Scientist: The target is the transcriptional regulatory protein FixJ from Hartmannibacter diazotrophicus: MKIAVIEDDAAVADALVALCAAGGCDLQRFHSAEAFLATVKLDEIDVVVVDLGLPGISGREVIQRLQDIPDGPRVVVISGKSDREIRHELRGLHQTQFLRKPPTGDWLGEIIPSAK

The starting design is an 81-residue minibinder: MLIVYDLGKPRKENVKNAKKQAEQMSDEELKEAYLKYKKKVDERVAEKEAEKEDKFSSEEWLLFLIYSVVTFVYKKRLEEQ

Folding the sequences together gives this model.
Amino acid sequence: MKIAVIEDDAAVADALVALCAAGGCDLQRFHSAEAFLATVKLDEIDVVVVDLGLPGISGREVIQRLQDIPDGPRVVVISGKSDREIRHELRGLHQTQFLRKPPTGDWLGEIIPSAK
Amino acid sequence: MLIVYDLGKPRKENVKNAKKQAEQMSDEELKEAYLKYKKKVDERVAEKEAEKEDKFSSEEWLLFLIYSVVTFVYKKRLEEQ
Repeated sequence: MKIAVIEDDAAVADALVALCAAGGCDLQRFHSAEAFLATVKLDEIDVVVVDLGLPGISGREVIQRLQDIPDGPRVVVISGKSDREIRHELRGLHQTQFLRKPPTGDWLGEIIPSAK
Repeated sequence: MLIVYDLGKPRKENVKNAKKQAEQMSDEELKEAYLKYKKKVDERVAEKEAEKEDKFSSEEWLLFLIYSVVTFVYKKRLEEQ
């Protein structure tokens, strides 16, 4: 399983790297939405984890572009914002799973699809 | 039961080792570890919210990550029953 992570906060990115490595997943880390959009091979990516609070091209824009792709990768949103703020930012998009920072639950299980 | 880790080692190594330790636990030990870490995390988050503080130390991040992998192993074992 290959996971793309778009996160500019090094502490959060390092945490996701550690979790995905423990889960046996390959993780490719992008520091910005611009870098992600310029270089990613989406047909090789199973899951995209995207921070809403990205500078420049917003996490919302990335999510919208990914949701427009038929049979595209699974999208998981992470944010340090309140539930209300997150729902507001995601308004008008297809239903998207989101995780709050810091992890107060099973981040690894929410990123990795359930095993059969 | 508690996960053994070494703050002198990289976070990635500690998290990987924590997951292995959880996988080697009996069902009873794993449930006990899950409940203990859940309590530790809930208490730490409540303390930070009470102080209106939303940044966490390197050690606090490790605690949260250990909890995440213990929870993952525990839930997976429940699914197998």

How does it sit?

Colleague: All structures and binding outcomes here are predictions from modelled interfaces, not measurements. The binder's first helix lies against target A18, A21 and A22. Its third helix spans target V12, A15 and L19 and the stretch from P102 to G109. Binder V45, in the second helix, touches target T104, and F56, in a loop, touches target P102.

Scientist: The first step is K12Y with F56E. Binder K12 rests on target A18 and A21, and F56 on P102. Is the predicted binding weaker?

Colleague: Yes, weaker. Y12 keeps only target A18, while E56 still meets P102. Glutamate may cover a proline ring less well than phenylalanine, though either change could be responsible.

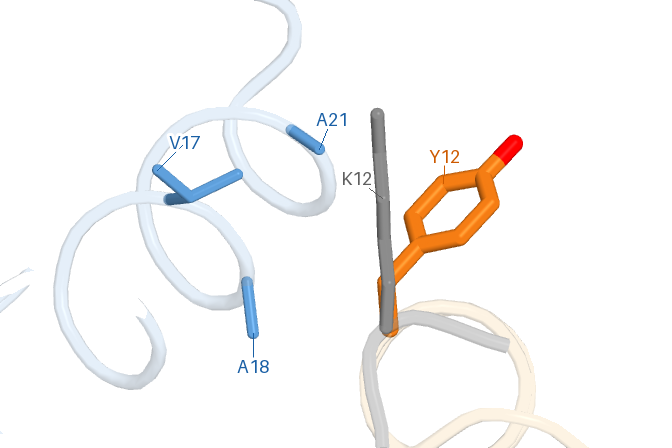
K12Y beside target V17, A18 and A21, with the old side chain gray, the new one orange and target residues blue. Throughout, dashed lines are the polar contacts of just the one model drawn; the text goes by what most predictions agree on, which may be fewer bonds.

Scientist: Next come K19S and L65Y. Binder K19 touches target A22, and L65 touches A15 and L19. How does predicted affinity change?

Colleague: It falls sharply, and the model cannot place the binder reliably. Tyrosine might crowd the target helix, or serine might be too short to reach it.

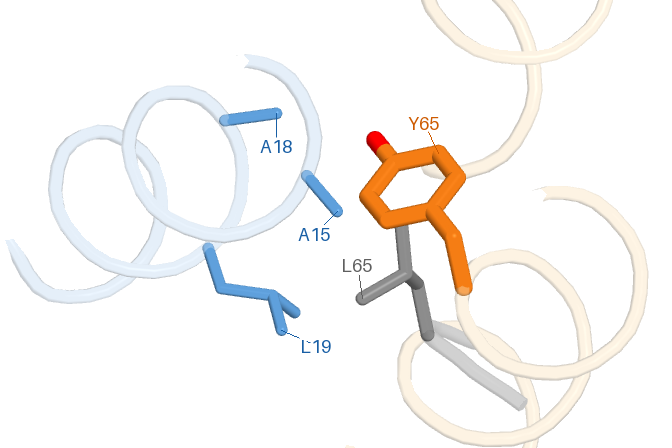
L65Y with target A15, A18 and L19.

Scientist: Should I expect a boost from K12I and S68N? Binder K12 contacts target A18 and A21, while S68, in the third helix, hydrogen-bonds to the backbone of W107 and L108.

Colleague: Yes, a boost is predicted, and this becomes the baseline. I12 sits on target A18. N68 keeps serine's bonds, adds others to the backbone of target P103 and G105, and packs against L19, D106 and W107. Its amide can both donate and accept hydrogen bonds, which plausibly suits exposed backbone, although I12 may contribute too.

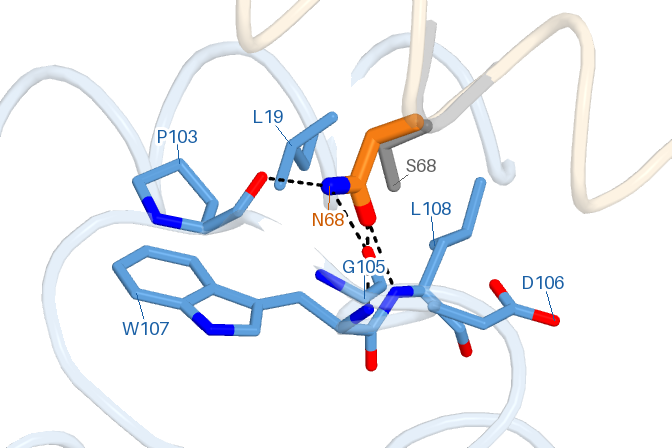
S68N with target L19, P103, G105, D106, W107 and L108.

Scientist: Binder L65 lies on target A15 and L19, and Y67 on T104. Do L65I and Y67F compromise predicted binding?

Colleague: No, they roughly match the baseline, which stays. Both new residues keep the same partners, while nearby contacts shift. Apparently the leucine's exact shape and the tyrosine's hydroxyl are not essential.

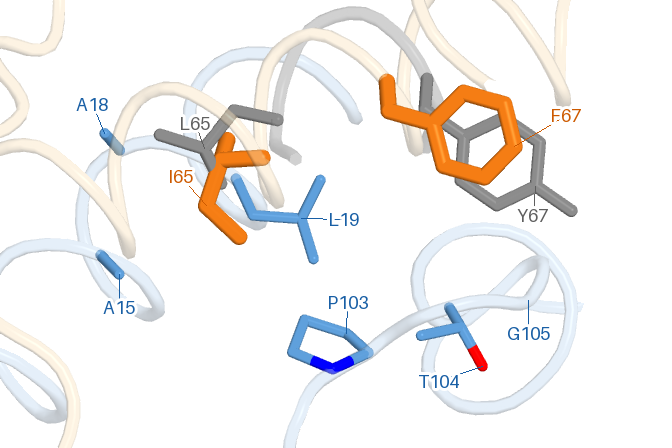
L65I and Y67F with target A15, A18, L19, P103, T104 and G105.

Scientist: Do K19W and E79D make it a weaker binder in the model? Binder K19 touches target A22, and E79, late in the third helix, grazes S114.

Colleague: Yes, much weaker. W19 reaches target A22, G23 and L108, but D79 has no lasting contact, and binder V41 and V45 leave target T104. The bulky ring may be shifting how the binder sits.

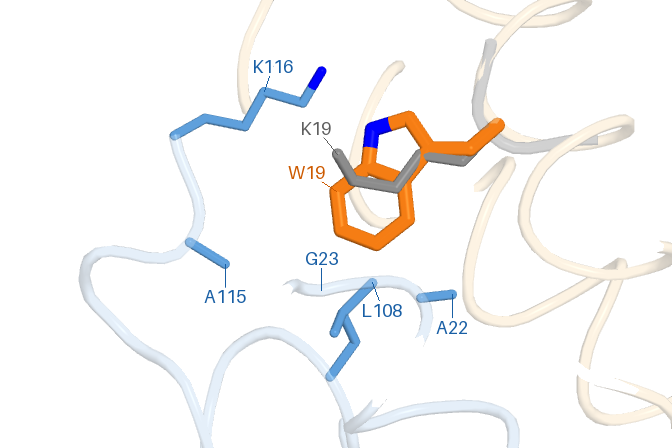
K19W with target A22, G23, L108, A115 and K116.

Scientist: Binder W61 covers target A11, V12, A15 and P103, and F72 covers L108 and G109. What do W61I and F72A do to predicted affinity?

Colleague: It drops steeply. I61 no longer holds steadily to the target, and A72 retains only L108. Removing both large rings probably leaves nonpolar surface uncovered.

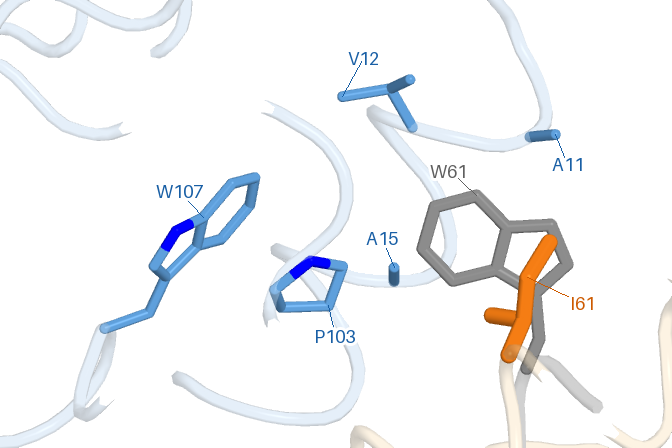
W61I with target A11, V12, A15, P103 and W107.

Scientist: Should I expect T71P and F72E to boost binding? Binder T71 touches target D106, and F72 touches L108 and G109.

Colleague: No, expect a large decline, with no dependable modelled complex. Proline could disrupt the third helix, and glutamate would bring negative charge near target D106.

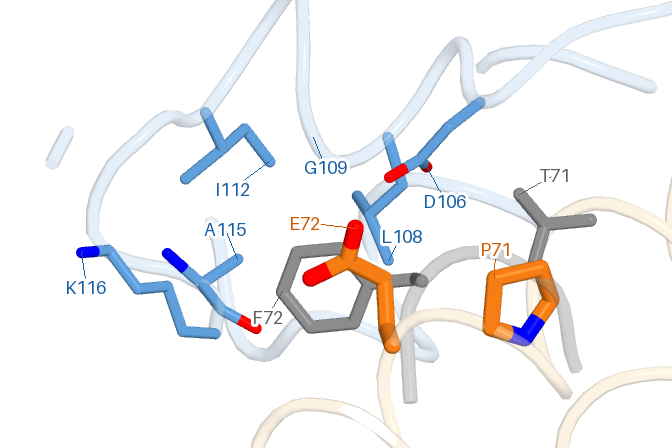
F72E and T71P with target D106, L108, G109, I112, A115 and K116.

Scientist: In the first helix, binder V15 meets target A18, and K16 meets A21 and A22. Do V15I and K16R compromise predicted binding?

Colleague: Yes, severely. I15 moves to target A22, R16 keeps only A22, and binder R11 loses A18. These are conservative changes, but closely packed alanines may leave little room for larger neighbours.

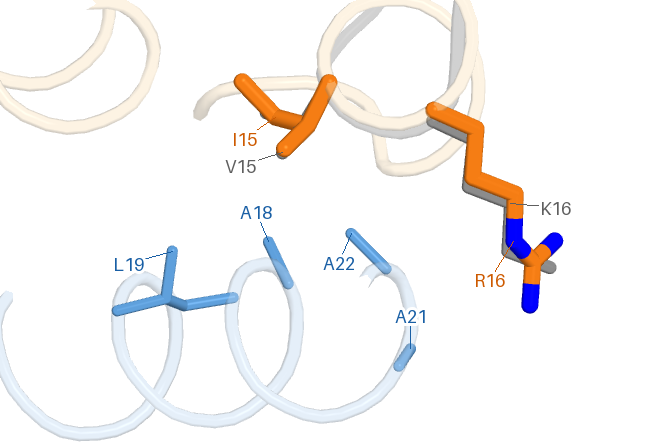
V15I and K16R with target A18, L19, A21 and A22.

Scientist: Now F56H and V69E. Binder F56 rests on target P102, and V69, in the third helix, only brushes L19, A22 and L108. Is binding predicted to weaken?

Colleague: Yes, greatly, and the binder's placement becomes uncertain. Glutamate may be costly to bury beside those nonpolar residues, though H56 could share the blame.

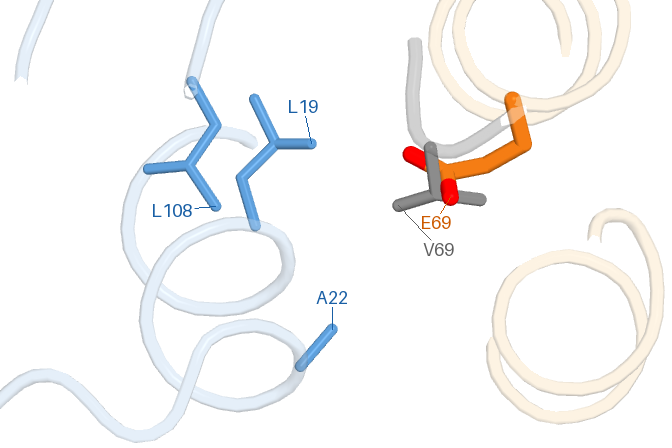
V69E with target L19, A22 and L108.

Scientist: Binder I12 touches target A18, and E79 skims S114. Describe the change in predicted affinity with I12R and E79Y.

Colleague: It falls. R12 still meets target A18, and Y79 only grazes K116. The contacts explain little, though a compact nonpolar residue may suit that alanine best.

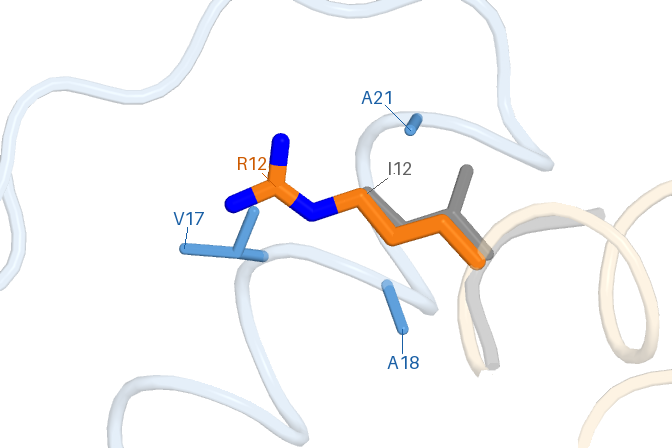
I12R with target V17, A18 and A21.

Scientist: Should I expect a boost from K19I and F64Y? Binder K19 lies on target A22, and F64, in the third helix, on P102 and P103.

Colleague: No, a steep decline is predicted, without a trustworthy binding arrangement. The added hydroxyl may fit poorly against the prolines. Also, each replacement of K19 so far accompanies a large predicted loss, though always alongside another change.

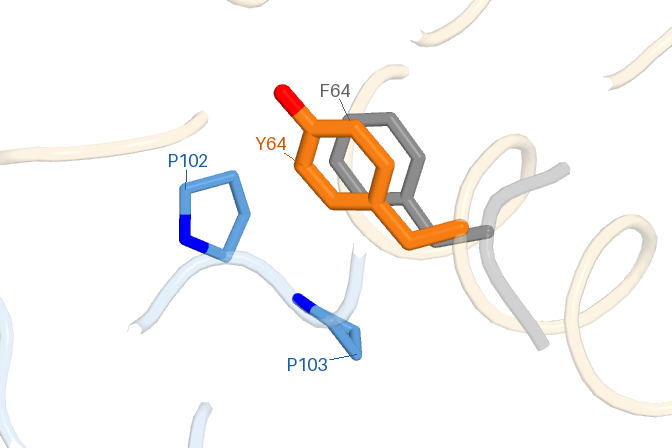
F64Y with target P102 and P103.

Scientist: Do F64D and E79D compromise predicted binding? Binder F64 covers target P102 and P103, and E79 just reaches S114.

Colleague: Yes, they compromise it. D64 keeps only target P103, D79 still grazes S114, and binder V41 and V45 lose target T104. A short, charged side chain is probably poor cover for proline rings.

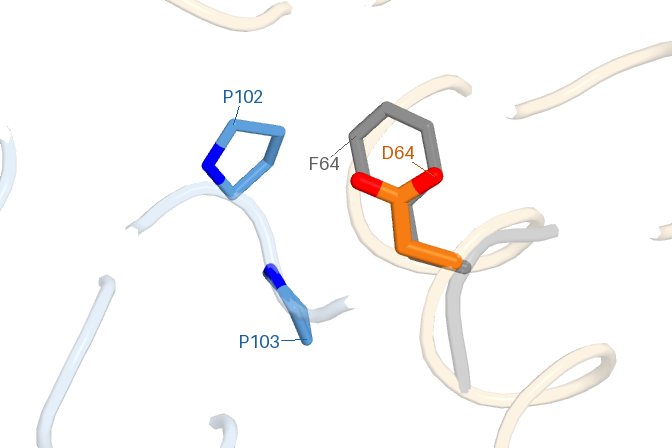
F64D with target P102 and P103.

Scientist: The next step is R11M with N68H. Binder R11 touches target A18, while N68 packs on L19, D106 and W107 and bonds to the backbone of P103, G105, W107 and L108. Is the modelled binding weaker?

Colleague: Yes, far weaker. M11 touches target A15 and A18. H68 packs along target P103 to W107 and keeps the backbone bonds except that to L108, but loses L19. Binder K16 and K19 also stop packing on target A22, so the ring may be displacing the interface.

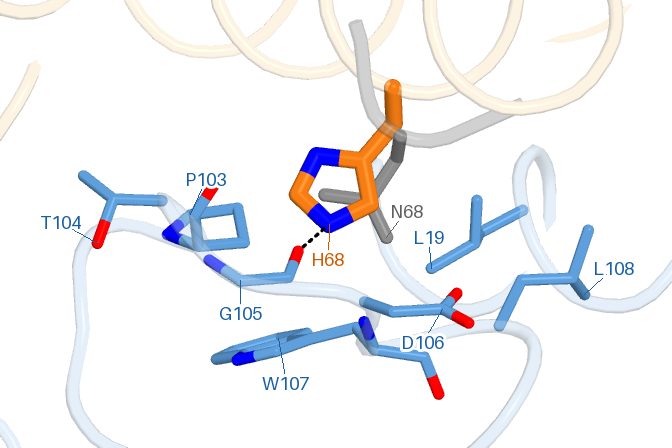
N68H with target L19, P103, T104, G105, D106, W107 and L108.

Scientist: Binder N68 holds that same target backbone, and F72 lies on L108 and G109. What happens to predicted affinity with N68K and F72M?

Colleague: It falls a long way, and no convincing complex emerges. Lysine cannot reproduce asparagine's mix of donating and accepting, a plausible cause, though M72 may matter too.

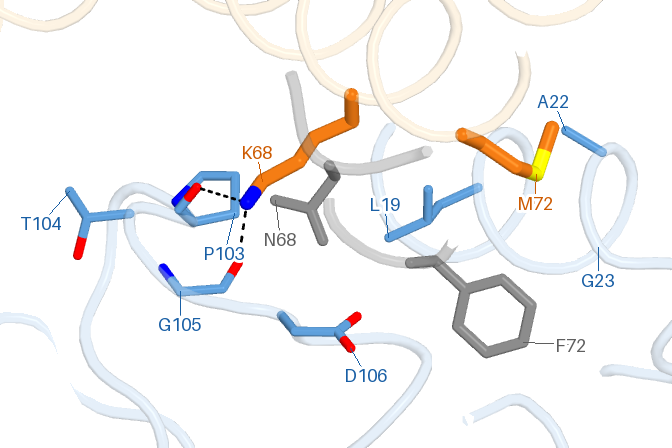
N68K and F72M with target L19, A22, G23, P103, T104, G105 and D106.

Scientist: Should I expect Y67Q and F72H to boost binding? Binder Y67 rests on target T104, and F72 on L108 and G109.

Colleague: Yes, a boost is likely according to the model, making this the baseline. Q67 hydrogen-bonds to the backbone of target G105. H72 still packs on target L108, and bonds to D106 and the backbone of A115 and K116. Binder K19 also bonds to the K116 backbone, while N68 loses its bond to L108. Histidine seems to preserve ring packing while adding polar partners, but the credit cannot be divided between the changes.

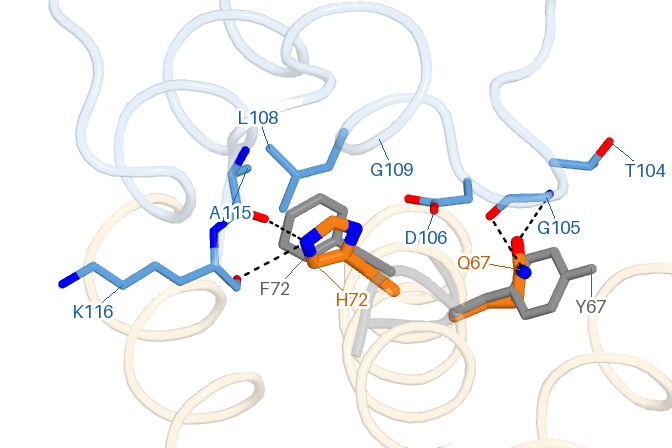
F72H and Y67Q with target T104, G105, D106, L108, G109, A115 and K116.

Scientist: Binder R11 touches target A18, and K75, in the third helix, now touches D106. Do R11M and K75R compromise predicted binding?

Colleague: No, they about match it, so the baseline stays. M11 adds target A15, and R75 forms a salt bridge with D106, perhaps too exposed to water to pay off. R11M seems tolerated here, which points toward N68H as the earlier problem.

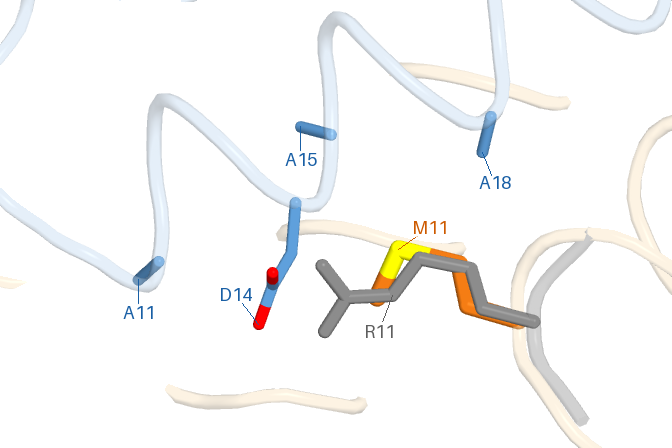
R11M with target A11, D14, A15 and A18.

Scientist: Do F64K and Q67M weaken predicted binding? Binder F64 covers target P102 and P103, and Q67 bonds to the G105 backbone.

Colleague: Yes, it is weaker. K64 still touches both prolines, and M67 packs on target T104 without the G105 bond. Binder N68 trades its bond to target P103 for one to L108. Either the charge beside the prolines or the missing glutamine bond could explain the decline.

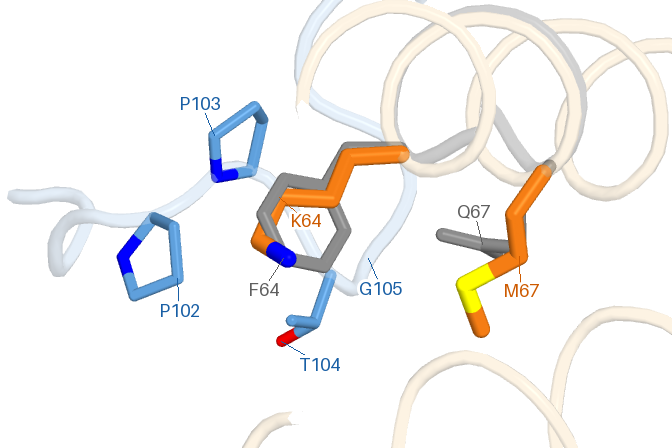
F64K and Q67M with target P102, P103, T104 and G105.

Scientist: Binder R11 meets target A18, and F64 meets P102 and P103. How does predicted affinity respond to R11L and F64L?

Colleague: It rises, and both changes carry forward. L11 packs on target D14 and A18, and L64 keeps both prolines, although binder K75 leaves target D106. Leucine may fit these surfaces more snugly, but the contacts don't reveal which change helps.

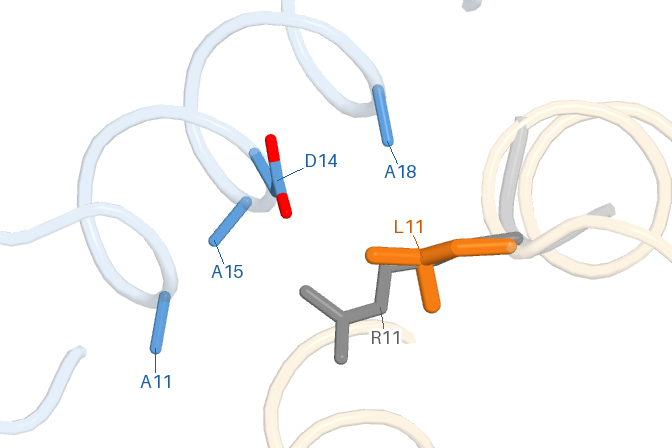
R11L with target A11, D14, A15 and A18.

Scientist: Which design comes out best overall?

Colleague: That one, carrying R11L, K12I, F64L, Y67Q, S68N and F72H. It has a confidently modelled interface and is predicted to bind far better than the start: MLIVYDLGKPLIENVKNAKKQAEQMSDEELKEAYLKYKKKVDERVAEKEAEKEDKFSSEEWLLLLIQNVVTHVYKKRLEEQ

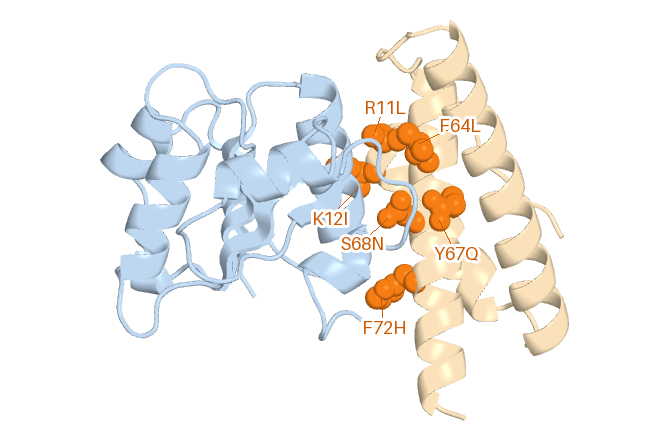
The final complex, with the target pale blue, the binder pale orange and side chains that differ from the start as orange spheres.

Scientist: So what does this target want from a binder?

Colleague: The predictions favor nonpolar cover for its alanine-rich helix and its prolines. That means binder L11, I12 and V15 around target A18, W61 across A11, V12, A15 and P103, and leucine or isoleucine at 65 against A15 and L19. Binder F56 and L64 cover the prolines, while K16 and K19 are best retained beside target A22.

Along the target's loop and tail, they favor well-sized hydrogen-bonding groups: binder N68 for the backbone of P103, G105 and W107, Q67 for G105, and H72 for D106, A115 and K116.

They disfavor charge at binder positions 56, 64 and 69, histidine or lysine at 68, proline at 71, shrinking W61, and extra bulk at 15, 16 or 65. Since every step pairs changes, each single-position preference remains an inference.